User: A tyrosine sits beside aliphatic and charged residues on a helical face of my target, a RelE/ParE family toxin from Verrucomicrobiota.

The target sequence: MDRRLVWTEKASGDIEATVRYIARRDPGAAARMGLGIYDRAQILLTQPEAGTILDEQRDGGWRKLIFRRWKIVYAIRGDAVIVGRVWPAAMGEADMQTPL

The starting 93-residue minibinder: NEEEEDEEELEEIEEVIKRLKRIVKAAKKEGVLPGDKQFFRLILEILRNMVIKILKRARKRGGSKKIIRKAKRLLKELDEIEDMIEELEVEEE

Predicted complex (target, then binder):
């Protein structure tokens, strides 16, 4: 069975904010980065466990998939992969304790 | 020189346009959430503005007929992608 990839409002907002921020200085890089994040997440449709566990102490089975300077934070829910956030890769685990 | 730089930039933009088109075509098969459509619109907006800047620059400089023709062609392709984006079936979240 094929999985669905679902972007939450928070995850979509994260990407939009990132793309718009970069675009002020380098619109080409912004477009490439935005499409790159979107493309990287598509791998989760066939490899949902490609990411590592986000935080072993956090409930919900959240995982992270690294792409360049970004963490694609997601969880597997039945036949869906839910992307909850797109965070800077340098953000530490303590910083990721905030609600998803 | 400026014409070579514009030509190289258009080639890079064209590659990104092709990536966007492939992604939108794939999305057409399954329907999308409103956020996906909005994301595609954002990328389209950025690419269109980039091509328009090159087109204006080339026209102001004069004599850059090849660059002007390619920029116009890419703008038409972006219009086609916009139509595809607006035709995407939106699913419940």
């Amino acid at each position: 069975m094929d999985r669905r990839l679902v972007w939450t409002e928070k995850a979509s907002g994260d990407i939009e904010a990132t793309v718009r921020y970069i675009a002020r200085r380098d619109p080409g890089a912004a477009a490439r980065m935005g499409l790159g994040i979107y493309d990287r997440a598509q791998i989760l449709l066939t490899q949902p466990e490609a990411g590592t566990i986000l935080d072993e102490q956090r409930d919900g089975g959240w995982r992270k998939l690294i792409f360049r300077r970004w963490k694609i934070v997601y969880a597997i829910r039945g036949d869906a992969v839910i992307v909850g956030r797109v965070w800077p890769a340098a953000m530490g685990e303590a910083d990721m304790q905030t609600p998803l | 020189n400026e014409e070579e730089e514009d030509e190289e930039e258009l080639e890079e933009i064209e590659e990104v346009i092709k990536r966007l088109k492939r992604i939108v075509k794939a999305a057409k098969k399954e329907g999308v959430l409103p956020g996906d459509k909005q994301f595609f619109r954002l990328i389209l907006e950025i690419l269109r503005n980039m091509v328009i800047k090159i087109l204006k620059r080339a026209r102001k400089r004069g004599g850059s007929k090849k660059i002007i023709r390619k920029a116009k062609r890419l703008l038409k392709e972006l219009d086609e992608i916009e139509d595809m984006i607006e035709e995407l079936e939106v699913e419940e979240e």

How do they meet?

Expert: All structures and binding outcomes here are predicted, not measured. The binder's first helix lies along the target's Arg32, Leu35, Asp39 and that tyrosine, Tyr38. Its second helix reaches from Tyr38 to Ile15, Val19 and Pro27. Each round is compared with the parent sequence, the best design so far.

User: What does I43Q/E45A do to the binder?

Expert: It is predicted to destabilize the complex greatly. On the second helix, Ile43 rests against the target's Ala31 and Leu35, whereas Gln43 meets Gly34 instead. Ala45 gives up a faint contact with the target's Arg20. A polar amide probably suits this greasy patch poorly, though the mutations aren't separated.

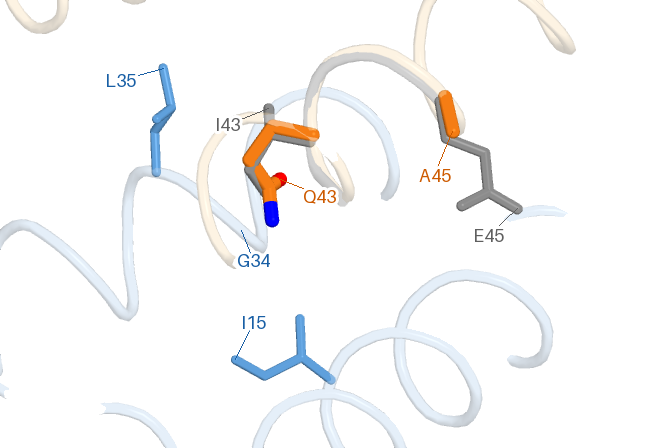
I43Q/E45A near the target's Ile15, Gly34 and Leu35, with old side chains gray, new ones orange and target residues blue. The close-ups each come from a single predicted structure, whose polar contacts are dashed; the text goes by what most predictions agree on, which may be fewer bonds.

User: And F39M/M50L?

Expert: This pair is predicted to be strongly deleterious. The binder's Phe39 spans the target's Ile15, Gly34, Leu35 and Tyr38, but Met39 keeps only Tyr38. Farther along the helix, Leu50 retains the target's Pro27 and loses Gly28. Both stay hydrophobic, so shape seems to matter.

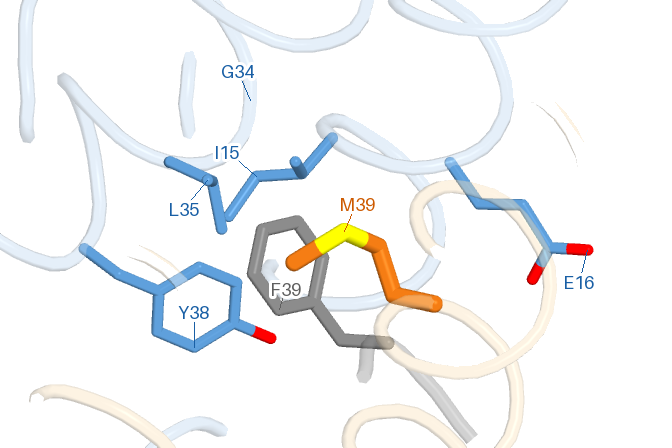
F39M with the target's Ile15, Gly34, Leu35 and Tyr38.

User: What about F39Y/I43Y?

Expert: It is predicted to destabilize the complex severely. No reliable pose emerges, so the new contacts are unknown. An added hydroxyl and a bulkier neighbor may crowd the surface around the target's Leu35.

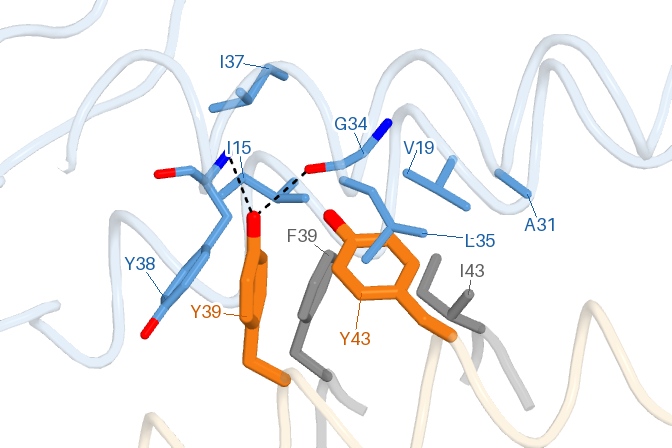
F39Y/I43Y with the target's Ile15, Ala31, Leu35 and Tyr38.

User: How does E12G/F40M fare?

Expert: It is predicted to be highly deleterious. The binder's Phe40 leans on the target's Tyr38, which Met40 only grazes. Gly12 drops a marginal contact with the target's Arg32. Lost aromatic packing and a glycine-loosened first helix could both contribute.

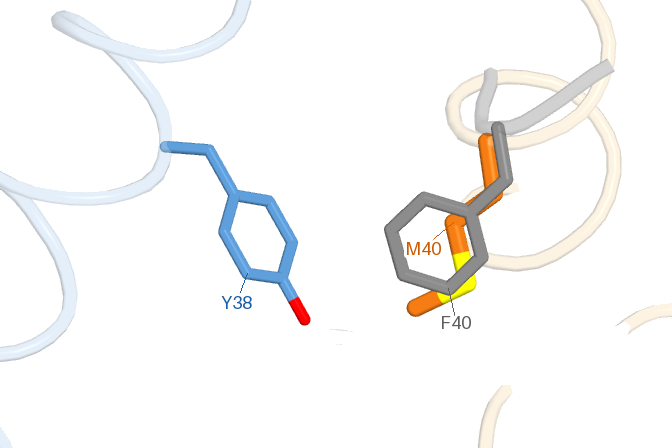
F40M beside the target's Tyr38.

User: Suppose the binder takes I23R/F39K.

Expert: That is predicted to destabilize the complex substantially. Arg23, on the first helix, trades the target's Leu35 and Asp39 for a hydrogen bond to Gln42. Lys39 hydrogen-bonds to the target's Ser12 and Tyr38 but leaves Gly34 and Leu35. The polar bonds apparently cannot replace the hydrophobic cover.

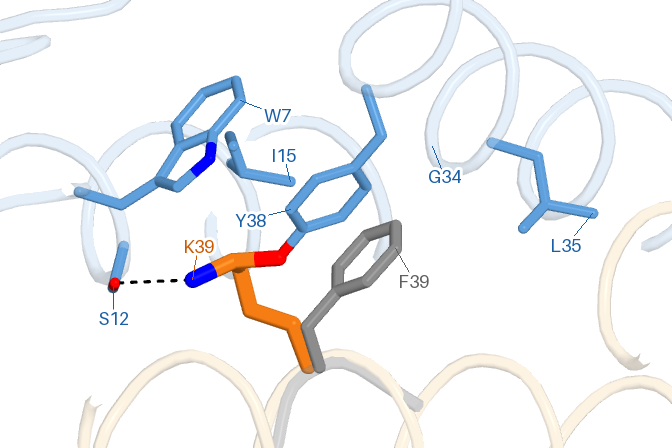
F39K with the target's Ser12, Ile15, Leu35 and Tyr38.

User: What happens with R19A/L33F?

Expert: These mutations are predicted to be very deleterious. The binder's Arg19 lies on the target's Leu35 and forms a salt bridge with Asp39, while Ala19 lacks the charge and scarcely reaches Leu35. In the binder's loop, Phe33 loses Leu33's contact with the target's Val6.

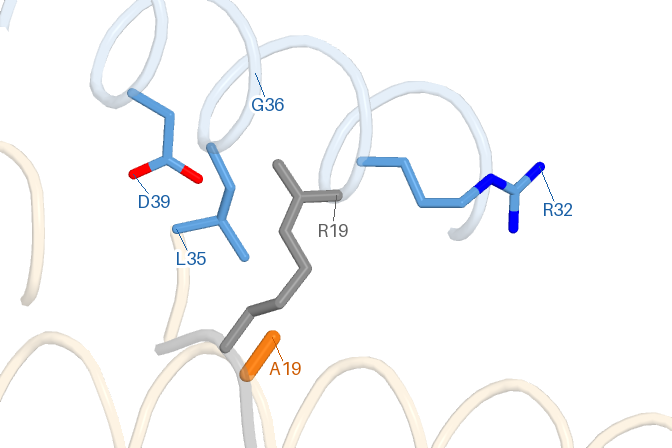
R19A with the target's Arg32, Leu35 and Asp39.

User: And V16G/E93D?

Expert: The pair is predicted to destabilize the complex greatly. The binder's Val16 sits against the target's Arg32, whereas Gly16 merely brushes Leu35. Position 93 makes no lasting contact either way, so suspicion falls on glycine, which removes packing and favors helices poorly.

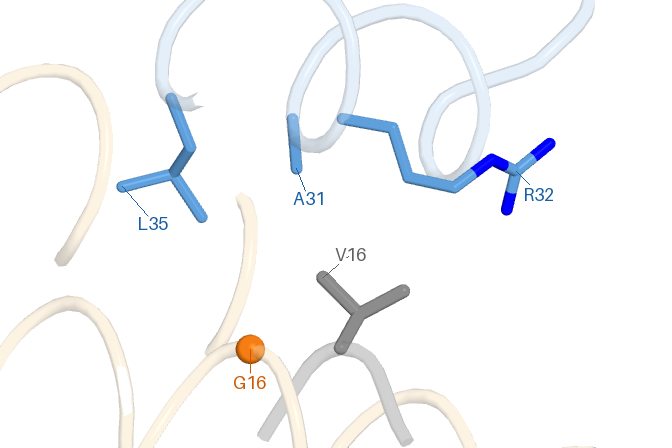
V16G with the target's Ala31, Arg32 and Leu35.

User: What about I23L/I43V?

Expert: It is predicted to be severely deleterious. Both original isoleucines touch the target's Leu35, and the variant has no dependable pose. Leucine moves a branch and valine removes a carbon, but contacts cannot show which matters.

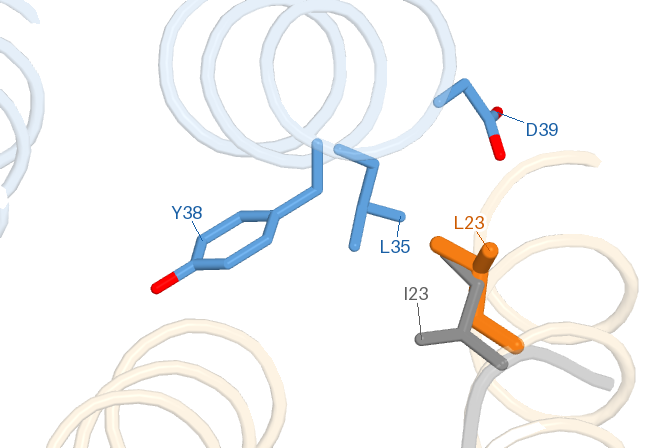
I23L with the target's Leu35, Tyr38 and Asp39.

User: How about R19T/F39L?

Expert: This one is predicted to destabilize the complex, though less drastically. Thr19 keeps the target's Leu35 without the Asp39 salt bridge. Leu39 holds the target's Ile15 and Tyr38 but misses Gly34 and Leu35, perhaps lacking the ring's breadth.

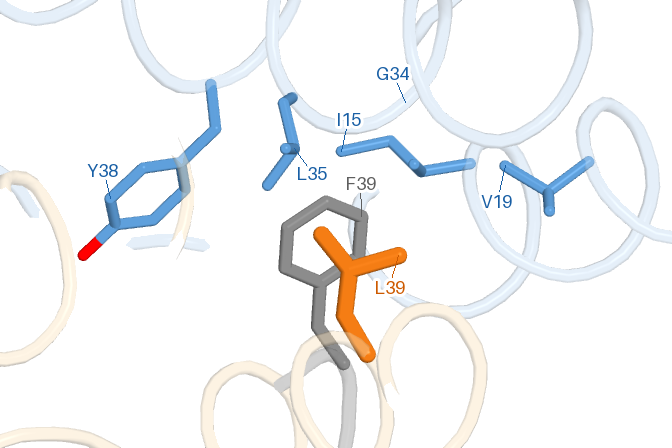
F39L with the target's Ile15, Gly34, Leu35 and Tyr38.

User: What does R19Q/L33P do?

Expert: It is predicted to be strongly deleterious. Gln19 still lies on the target's Leu35, with a hydrogen bond to Asp39 replacing the salt bridge. Pro33 only skims the target's Leu5 and Val6. Lost charge or a stiffened loop could be responsible.

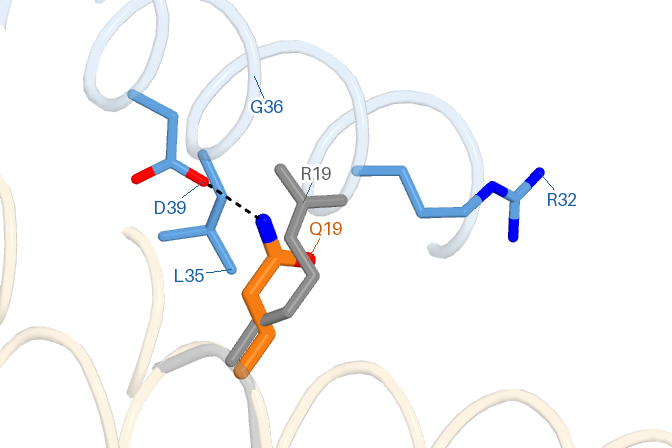
R19Q with the target's Arg32, Leu35 and Asp39.

User: And F39Y/I43K?

Expert: Together they are predicted to destabilize the complex severely. No pose is trustworthy. A hydroxyl and a charge near the target's nonpolar Ala31 and Leu35 would plausibly be costly, but Tyr39 is never tested alone.

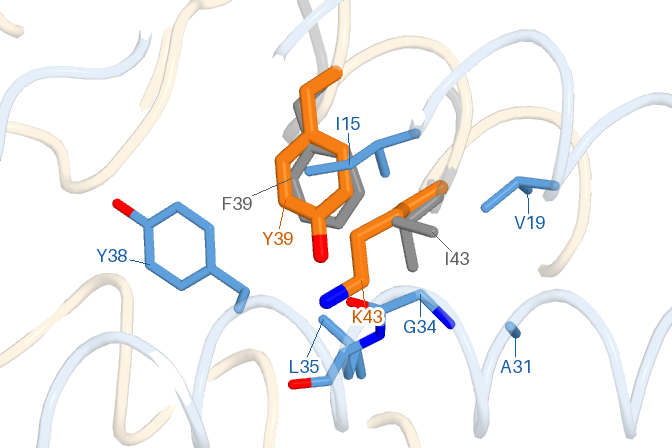
F39Y/I43K with the target's Ile15, Ala31, Leu35 and Tyr38.

User: What about D36I/Q38R?

Expert: This pair is predicted to be beneficial. Early in the binder's second helix, Asp36 hardly reaches the target's Trp7 and Tyr38, while Ile36 nestles against both. The binder's Gln38 just brushes the target's Glu16, whereas Arg38 forms salt bridges with Glu9 and Glu16. Either match, aliphatic with aromatic or basic with acidic, may explain the gain. Both mutations enter the parent sequence.

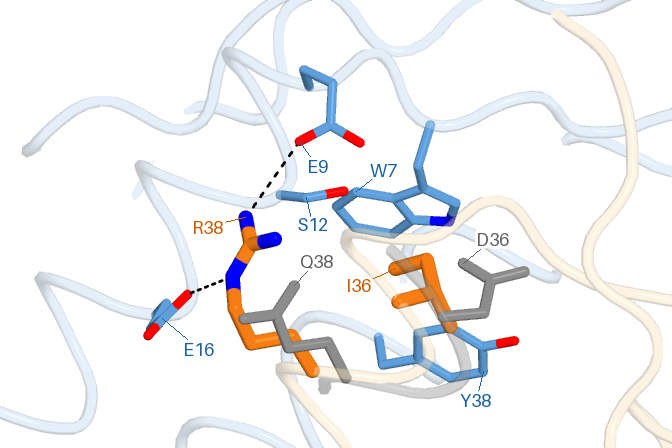
D36I/Q38R with the target's Trp7, Glu9, Glu16 and Tyr38.

User: How does V16L/A27E compare?

Expert: It is predicted to be neutral. On the first helix, Leu16 adds the target's Leu35 to its Arg32 contact, and Glu27 turns a faint touch on Tyr38 into a hydrogen bond. However, the binder's Leu20 and Ile23 slip off Leu35, so gains and losses may cancel. The parent sequence stays.

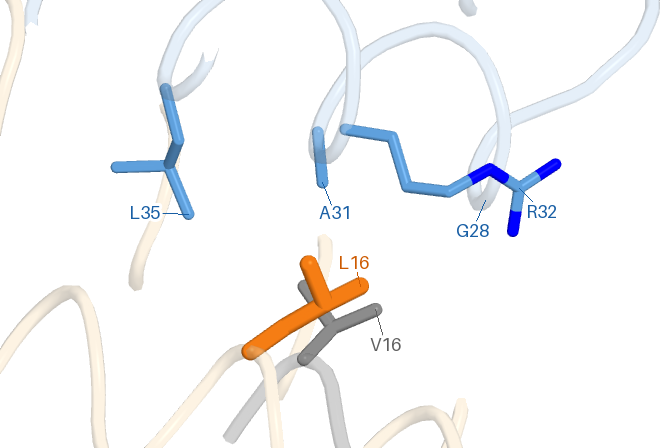
V16L with the target's Ala31, Arg32 and Leu35.

User: And L20I/L42I?

Expert: That is predicted to destabilize the complex greatly. Ile20 still meets the target's Leu35, and Ile42 keeps Glu16 and Val19 while losing Arg20. The first helix's contacts also shift. Branching nearer the backbone may fit poorly, though these modest changes don't fully explain the drop.

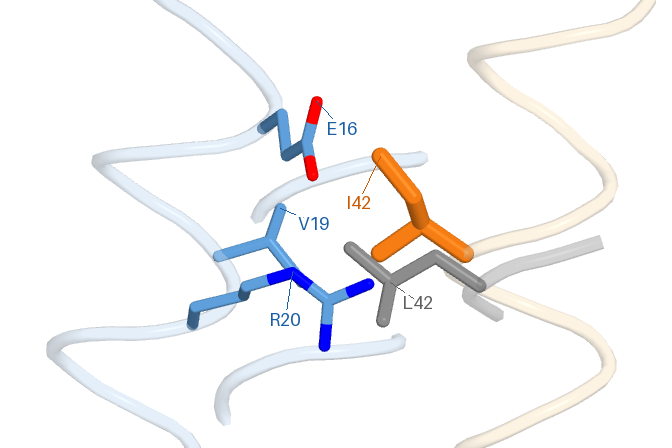
L42I with the target's Glu16, Val19 and Arg20.

User: What happens with R38Y/I46S?

Expert: The combination is predicted to be highly deleterious. The binder's new tyrosine touches the target's Glu16 but cannot form either salt bridge. Ser46 only grazes the target's Pro27, where Ile46 sits snugly. Charge pairing and hydrophobic packing diminish together, so neither takes sole blame.

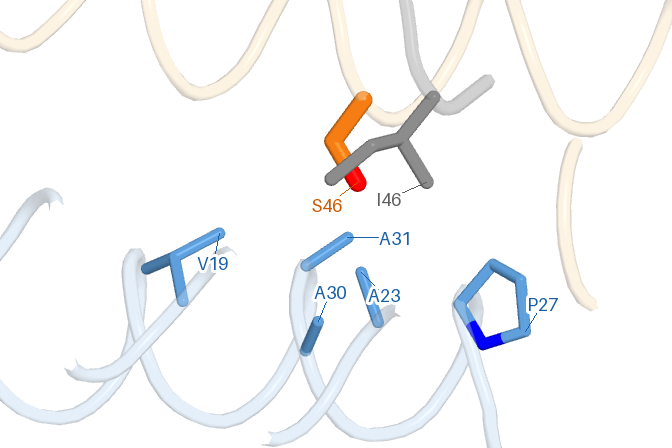
I46S with the target's Pro27, Ala30 and Ala31.

User: How about R19K/I23L?

Expert: It is predicted to stabilize the complex. Lys19 preserves the Leu35 contact and Asp39 salt bridge on the target, and also lies against Asp39. Leu23 meets the target's Leu35, Tyr38 and Asp39, just as Ile23 does, so contacts explain little of the gain. Leucine's acceptance here casts suspicion on I43V in the earlier pairing, although the background differs. Both mutations join the parent sequence.

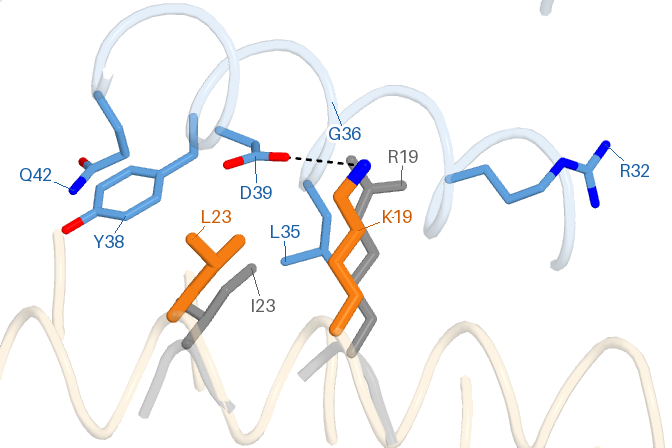
R19K/I23L with the target's Leu35, Tyr38 and Asp39.

User: And E15R/K72R?

Expert: This round is predicted to be neutral. Neither position, on the binder's first and third helices, steadily contacts the target before or after. A salt bridge appears between the binder's Glu12 and the target's Arg32 without evident benefit, and the parent sequence stays.

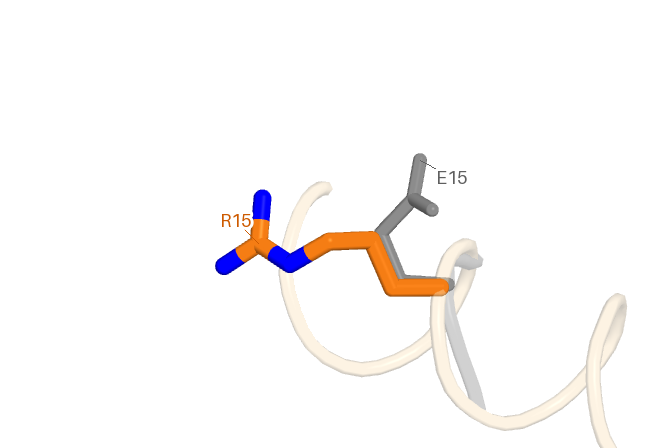
E15R, with no target residue close enough to draw.

User: Which design is best overall, and what does this target want?

Expert: The best carries R19K/I23L/D36I/Q38R, has a confidently modelled interface, and is predicted to be far better than the start.

Its sequence: NEEEEDEEELEEIEEVIKKLKRLVKAAKKEGVLPGIKRFFRLILEILRNMVIKILKRARKRGGSKKIIRKAKRLLKELDEIEDMIEELEVEEE

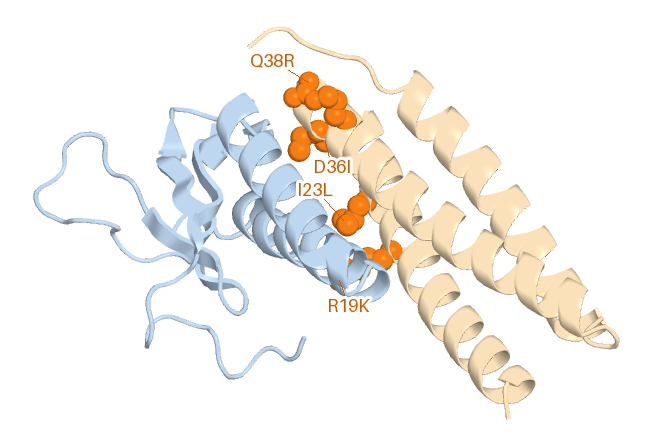
The final complex, with the target pale blue, the binder pale orange and side chains differing from the start as orange spheres.

Expert: Since mutations come in pairs, individual preferences are inferences. The predictions favor a hydrophobic center, with the binder's Phe39 and Ile43 covering the target's Ile15, Val19, Ala31 and Leu35. Around the target's Tyr38, they favor Phe40 and aliphatic residues at binder positions 23 and 36, the latter also reaching Trp7. The binder's Val16, Leu20, Leu33, Leu42, Ile46 and Met50 extend this packing.

At the rim, they favor positive charges at binder position 19, facing the target's Asp39, and position 38, facing Glu9 and Glu16. They disfavor removing those charges, putting glycine in the first helix, shrinking Ile46, or replacing Phe39 or Ile43, especially with polar side chains.